# Side-chain swaps in a minibinder against a Bacillota recombinase

The target was a resolvase/invertase-type recombinase catalytic domain-containing protein from Bacillota, possibly just one domain of it.

Target sequence: MKLSEWARKRGITYKTAWRWVKEGKMPVPFEITPSGTILVHEPEAPKAGIVALYARVSSSDQKADLERQVVRLLEFANAQGLSVGKTVKEIGSGLNGKRRELIKLLSDPNVTTIVVEHRDRLTPVGFEFLEAALRAQGRRVLVVEEEEKENADDLVRDMTEVLTSLAARLYGKRSARRRAKRALEALQREDP

Starting minibinder, 64 residues: SMSFMERLRALVAKIRRYMRRDGGASDEAWDALDQLEELANDPDTEDEDIADVAVRLMRAMGVI

Here is the predicted structure of the unmutated complex.
Amino acid sequence: MKLSEWARKRGITYKTAWRWVKEGKMPVPFEITPSGTILVHEPEAPKAGIVALYARVSSSDQKADLERQVVRLLEFANAQGLSVGKTVKEIGSGLNGKRRELIKLLSDPNVTTIVVEHRDRLTPVGFEFLEAALRAQGRRVLVVEEEEKENADDLVRDMTEVLTSLAARLYGKRSARRRAKRALEALQREDP
Amino acid sequence: SMSFMERLRALVAKIRRYMRRDGGASDEAWDALDQLEELANDPDTEDEDIADVAVRLMRAMGVI
């Protein structure tokens, strides 16, 4: 779009926008045509879409924690200037639970921003794939606490390594070794 | 390179942080985690005792 049109949409004068071009202070890409017209290449305008809060606990005994999560997510969204259009609460294990409500949320193209307390509330495995898939659709995830240290992928891997080592170390102790191997087999099963 | 006991202690620490953040762990899961930590810090611990408590913890967590 022309620089004058861009300036009007931002509520600034053309003189101010022109000064930003000359001073290298433009917040968006632009080009100057051979005729001297300044064309602003603003990134895709934010799509009008629904901001959804997603809260999850592993069991019904933890319903109070769902409400605590929702309050925290609302406070975060308000601090970011986001208007929340949907709040989703789900009970299901992060490691092997079905996530019907999450699947509905991901399947709704009108939901363009999903807010979660931690990445493992959203998915125990493959967060980076999910984030990339959403980003390709102009959608995003906001994580309130970006603690990367104890994600479920790393936990299951470390559990598997310890159980494998224990099974080998228990040679000659048939009952304990059998119990360790059964646990290892159960841990390694994929649950759709 | 880490020894088995060092790996076990690291796993216990990771599970503790995860359970604190998740908020869904049962009293049995917390008791088993505490017991596993005690075993992991005792150099005379038998591998059979570690296995029994680790399996109990993982069952209480719902991962097996």

All structures and binding effects described here were computed rather than measured.

The site lay mainly on the target's C-terminal helices, where hydrophobic L155, M159, V162, L163, L166, L170 and L187 ran among charged D158, R169, K173 and R179. The binder met this surface with helices 1 and 3 and its tail. Every swap was made in the binder and judged against the reference, meaning the best design so far.

## 1. E to D at position 48, I to L at position 64

The thing to know about these swaps is that together they weakened the predicted interaction. In helix 3, E48 had rested against target K173 and A176, while terminal I64 had covered target A183, A186 and L187. Both swaps were chemically conservative, but the variant could not be placed reliably, leaving the cause unclear. The starting design remained the reference.

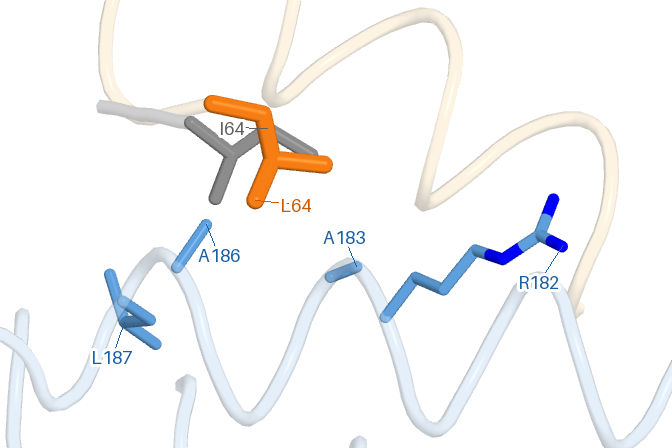
I to L at position 64, overlaid on the earlier pose, with the old side chain gray, the new one orange and target R182, A183, A186 and L187 blue. Throughout, dashed lines are the polar contacts of just the one model drawn; a bond that most other predictions lack is treated as absent in the text.

## 2. R to Y at position 21

This variant was predicted to engage the target about as strongly as the reference did. In helix 1, R21 had formed salt bridges with target D120 and E150 and also met H118 and R121. The tyrosine simply leaned on target D120, while binder Y18 picked up target L95. Those salt bridges apparently added little, or the new contacts compensated. The swap was not kept.

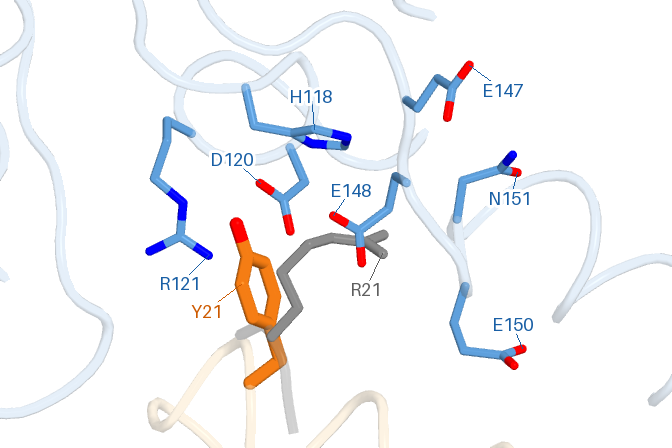
R to Y at position 21, near target H118, D120, R121 and E150.

## 3. I to Q at position 15

This swap was unfavorable for predicted binding. I15, in helix 1, had sat against target M159, and no trustworthy pose emerged with glutamine. A polar amide probably made a poor partner for that methionine, so isoleucine stayed.

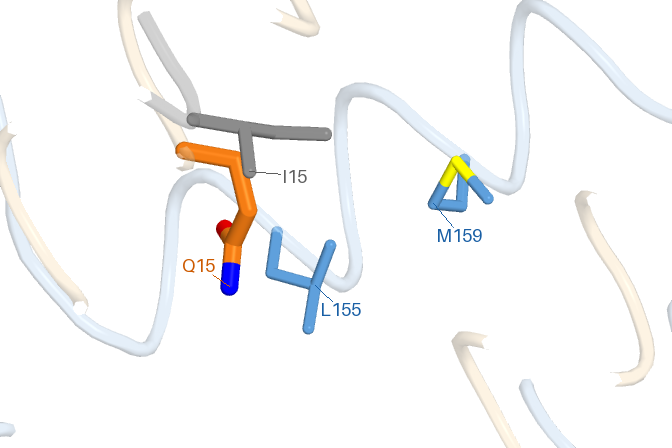
I to Q at position 15, beside target L155 and M159.

## 4. Y to R at position 18, A to F at position 54

With these swaps, the modelled binder held the target more tightly. In helix 1, R18 kept the tyrosine's contact with target L155 and added A152. In helix 3, A54 had made no steady contact, whereas F54 reached target M159, V162 and L163. Binder R17 lost its salt bridge to target E150.

Burying a ring in that hydrophobic patch seemed the likelier source of the gain, although the pairing prevented assigning credit. Both swaps entered the reference.

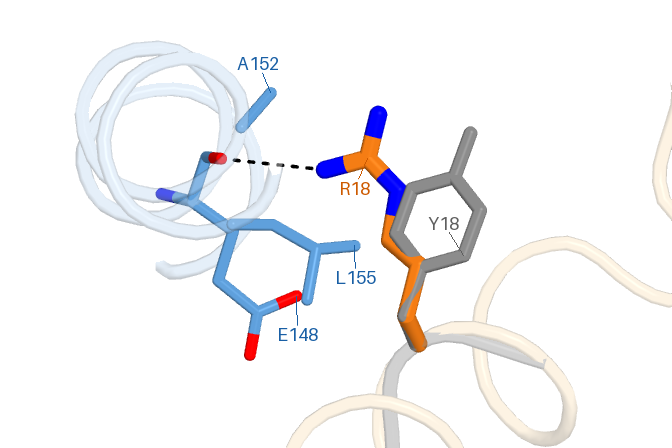
Y to R at position 18, with the old binder overlaid on the new pose near target E148, A152 and L155.

## 5. K to R at position 14, R to Y at position 18

Honestly, this design looked like a wash in the predictions. In helix 1, R14 preserved the lysine's salt bridge to target D158 and added another to E150. The restored Y18 touched target A152 and L155, as arginine had, plus E150. This suggested that arginine at 18 was dispensable, unless R14 masked its loss. Neither swap was retained.

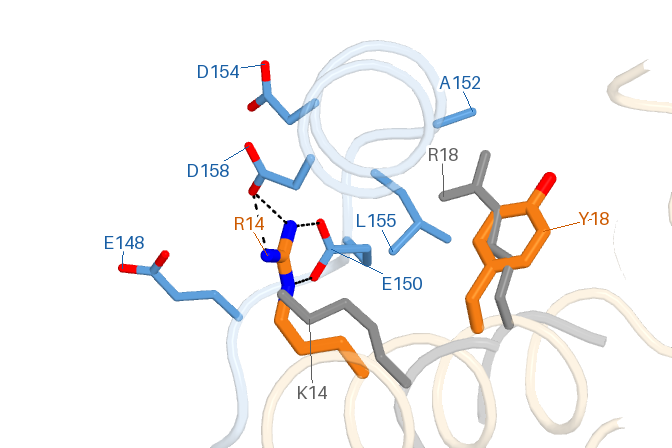
K to R at position 14 and R to Y at position 18, among target E150, A152, L155 and D158.

## 6. V to F at position 63

Modelling suggested that the binder retained its affinity after this swap. In the tail, V63 had touched target L187, and phenylalanine extended to M159 as well. However, binder I15 and M61 lost target M159, and binder I64 lost target L187. The ring may merely have taken over surface that was already covered. Valine stayed.

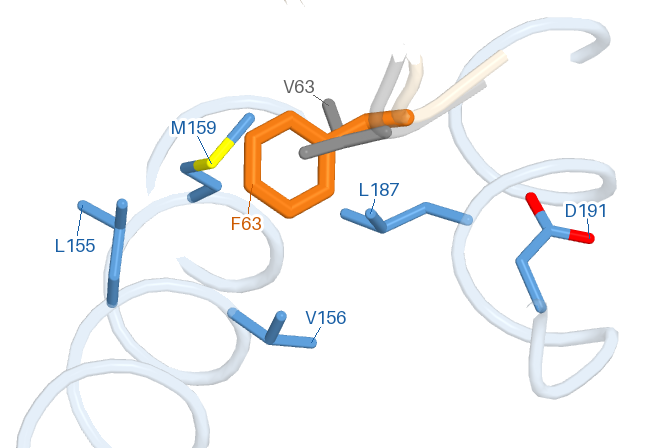
V to F at position 63, with the old binder overlaid on the new pose near target M159 and L187.

## 7. E to W at position 48, V to I at position 55

The main point about these helix 3 swaps is that they left the predicted interaction much as it was. W48 still lay against target K173, but gave up the glutamate's salt bridge to it and the contact with target A176. I55 settled against target R179 and A183, which valine had only grazed. Better packing may have offset the lost charge pair. The reference was unchanged.

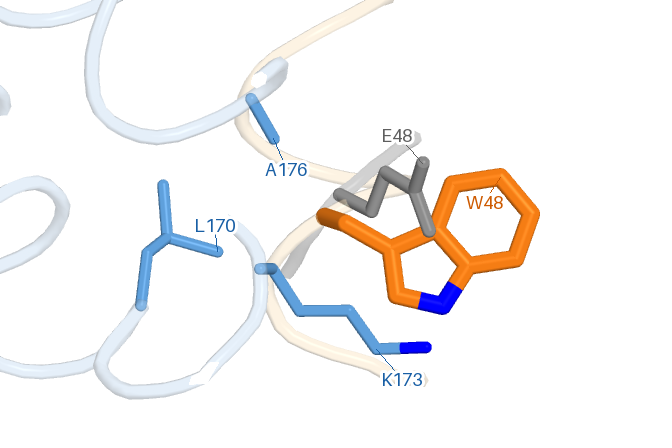
E to W at position 48, beside target L170, K173 and A176.

## 8. R to D at position 20

The aspartate variant engaged the target about as well as the reference in the calculations. R20, in helix 1, had lacked a consistent partner. D20 hydrogen-bonded to target S58 and formed a salt bridge with target R121, outside the main helical site. Such polar contacts may barely repay the cost of displacing water. The swap was not carried forward.

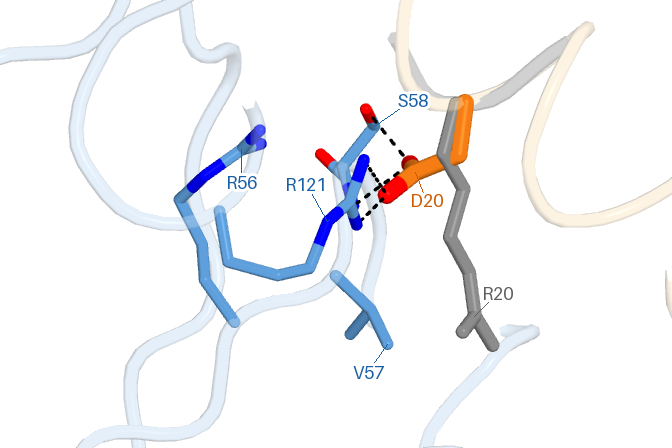
R to D at position 20, with the old binder overlaid on the new pose near target S58 and R121.

## 9. T to S at position 45, M to L at position 58

This pair was favorable for predicted binding. Loop position 45 made no lasting target contact with either side chain. In helix 3, M58 had touched target L163, and L58 touched both M159 and L163, while binder K14 slipped off target L155. The less flexible leucine plausibly fitted this patch better, though an indirect contribution from S45 could not be excluded. This design became the reference.

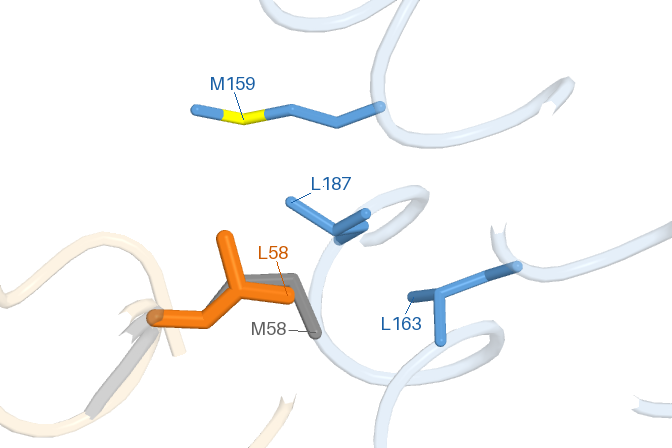
M to L at position 58, with the old binder overlaid on the new pose near target M159, L163 and L187.

## 10. K to N at position 14, V to N at position 63

As for these asparagines, the binder was predicted to hold the target more loosely with them. K14 had formed a salt bridge with target D158, but the shorter, neutral N14 only brushed that residue and target L155. N63 kept the valine's contact with target L187 and added M159, placing an amide against hydrophobic side chains. Either the lost charge or the polar mismatch could have been responsible, and both swaps were dropped.

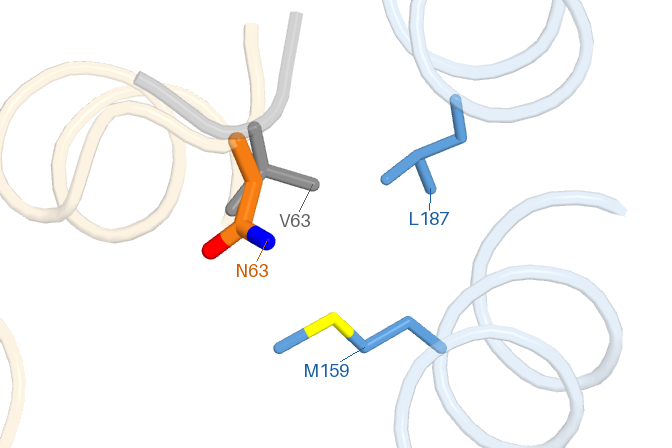
V to N at position 63, beside target M159 and L187.

## 11. R to H at position 18, F to H at position 54

Frankly, this design looked like a large step backward in predicted binding. H18 still met target L155. H54 retained the phenylalanine's partners, target M159, V162 and L163, and even hydrogen-bonded to the M159 backbone. Nearby, however, binder V55, L58 and V63 lost target A183, L163 and L187, respectively.

The likeliest reading was that a hydrogen bond could not pay for burying a polar ring among hydrophobic residues, although H18 may have shared the blame. Neither swap was kept.

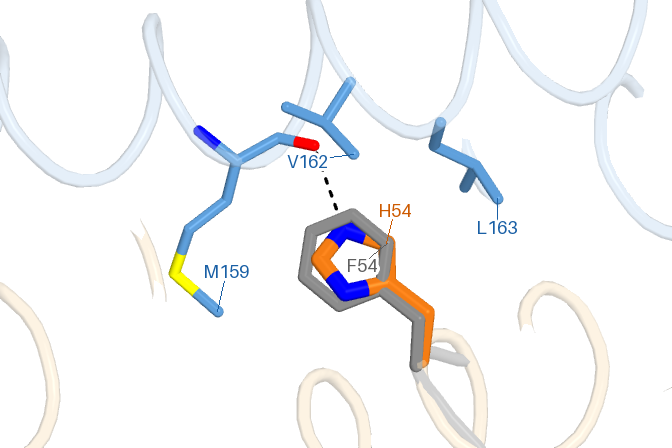
F to H at position 54, with the old binder overlaid on the new pose near target M159, V162 and L163.

## 12. A to L at position 51

Modelling indicated that the binder gained affinity with this swap. In helix 3, A51 had reached only target L166, whereas leucine spanned target L166, L170, A176 and A180. It apparently filled a hydrophobic hollow that alanine had left open, outweighing the contacts that binder V55 and L58 lost with target A183 and L163. Because it came alone, this swap could be credited with the gain, and it joined the reference.

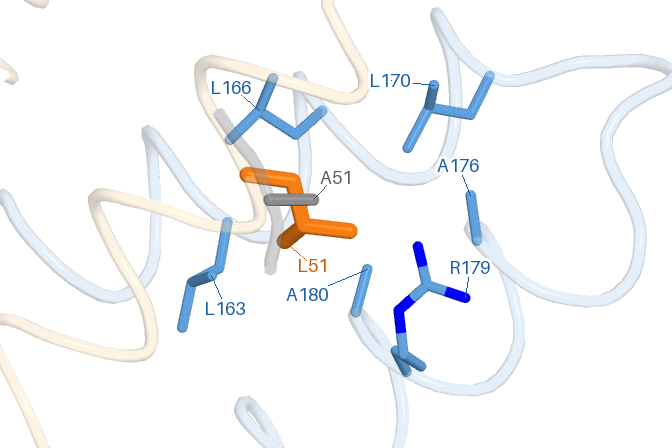
A to L at position 51, among target L166, L170, A176 and A180.

## 13. F to Y at position 4, D to S at position 52

The upshot of these swaps was a weaker predicted interaction. In helix 1, Y4 kept the phenylalanine's contacts with target S165, L166 and R169 but lost V162, and binder R7 lost its hydrogen bond to target S165. In helix 3, S52 scarcely reached target R179, with which aspartate had formed a salt bridge. Binder E48 lost its bridge to that arginine too. The added hydroxyl, the removed charge or both may have hurt, so the reference stood.

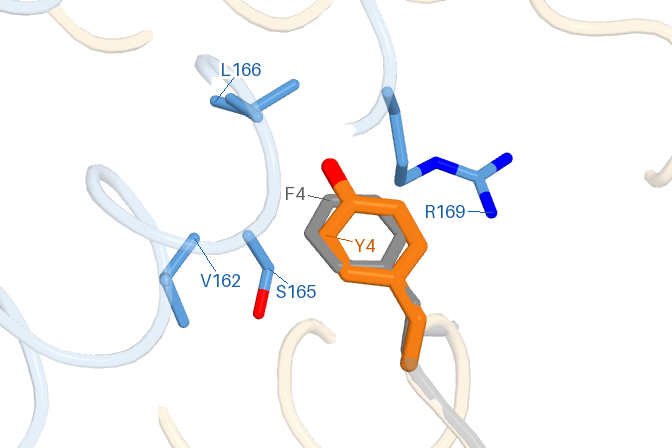
F to Y at position 4, with the old binder overlaid on the new pose near target V162, S165, L166 and R169.

## 14. D to Q at position 47, L to I at position 58

This variant was computed to engage the target far less strongly than the reference did. In helix 3, D47 had lain against target R169 and L170 and formed a salt bridge with the arginine. Q47 merely touched that arginine. I58 kept the leucine's contact with target M159 and added L163.

The contacts pointed toward the lost salt bridge, but β-branched isoleucine suits a helix less well than leucine and could also have contributed. Both swaps were discarded.

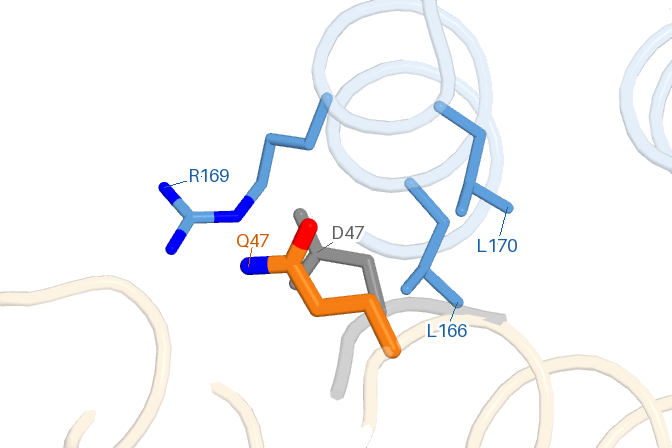
D to Q at position 47, beside target L166, R169 and L170.

## 15. L to A at position 51, F to L at position 54

This pair was unfavorable for modelled binding. A51 only skimmed target L166 and L170 and no longer reached A176 or A180. L54 held target L163 but lost M159 and V162. Both smaller side chains seemed to leave hydrophobic surface uncovered. Since the first swap undid an earlier gain, any separate cost of L54 remained unknown. The reference stayed as it was.

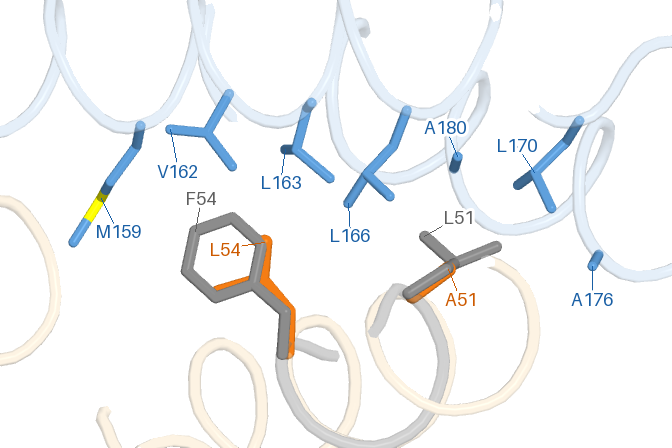
L to A at position 51 and F to L at position 54, facing target M159, V162, L163, L166, L170, A176 and A180.

## The final design and what the target favored

Design 12 was the best overall, with predicted binding far better than at the start. It carried Y to R at position 18, T to S at 45, A to L at 51, A to F at 54 and M to L at 58, and its interface was modelled with confidence.

Final sequence: SMSFMERLRALVAKIRRRMRRDGGASDEAWDALDQLEELANDPDSEDEDILDVFVRLLRAMGVI

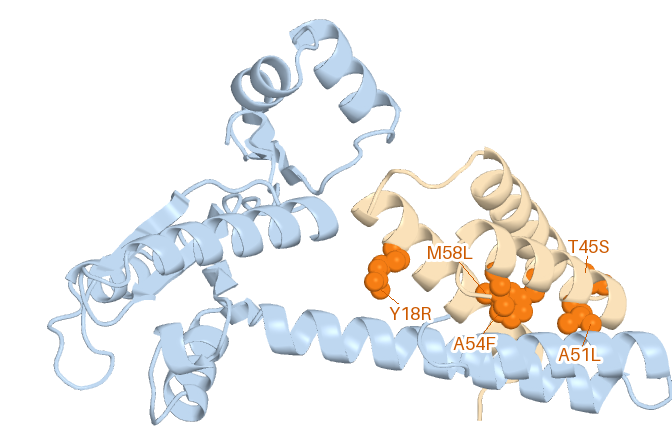
The final complex, with the target pale blue, the binder pale orange and side chains that differ from the start as orange spheres.

The predictions favored substantial hydrophobic side chains along binder helix 3. The clearest case was L51, set among target L166, L170, A176 and A180. F54, over target M159, V162 and L163, and L58, against target M159, were supported only by paired swaps. Binder F4, L11, I15, I50, M61, V63 and I64 completed the nonpolar face.

Around that face, the favored designs kept complementary charges: binder D47 opposite target R169, binder E48 and D52 opposite target R179, and binder K14 opposite target D158. Designs that neutralized position 14, 47 or 52 fared worse, though each carried another swap.

The predictions argued against polar side chains at binder positions 15, 54 and 63, most directly at 15, and against shrinking 51 and 54 together. New polar contacts from position 20 and extra bulk at 63 brought no computed benefit. What they favored was a well-filled hydrophobic center with its flanking salt bridges intact.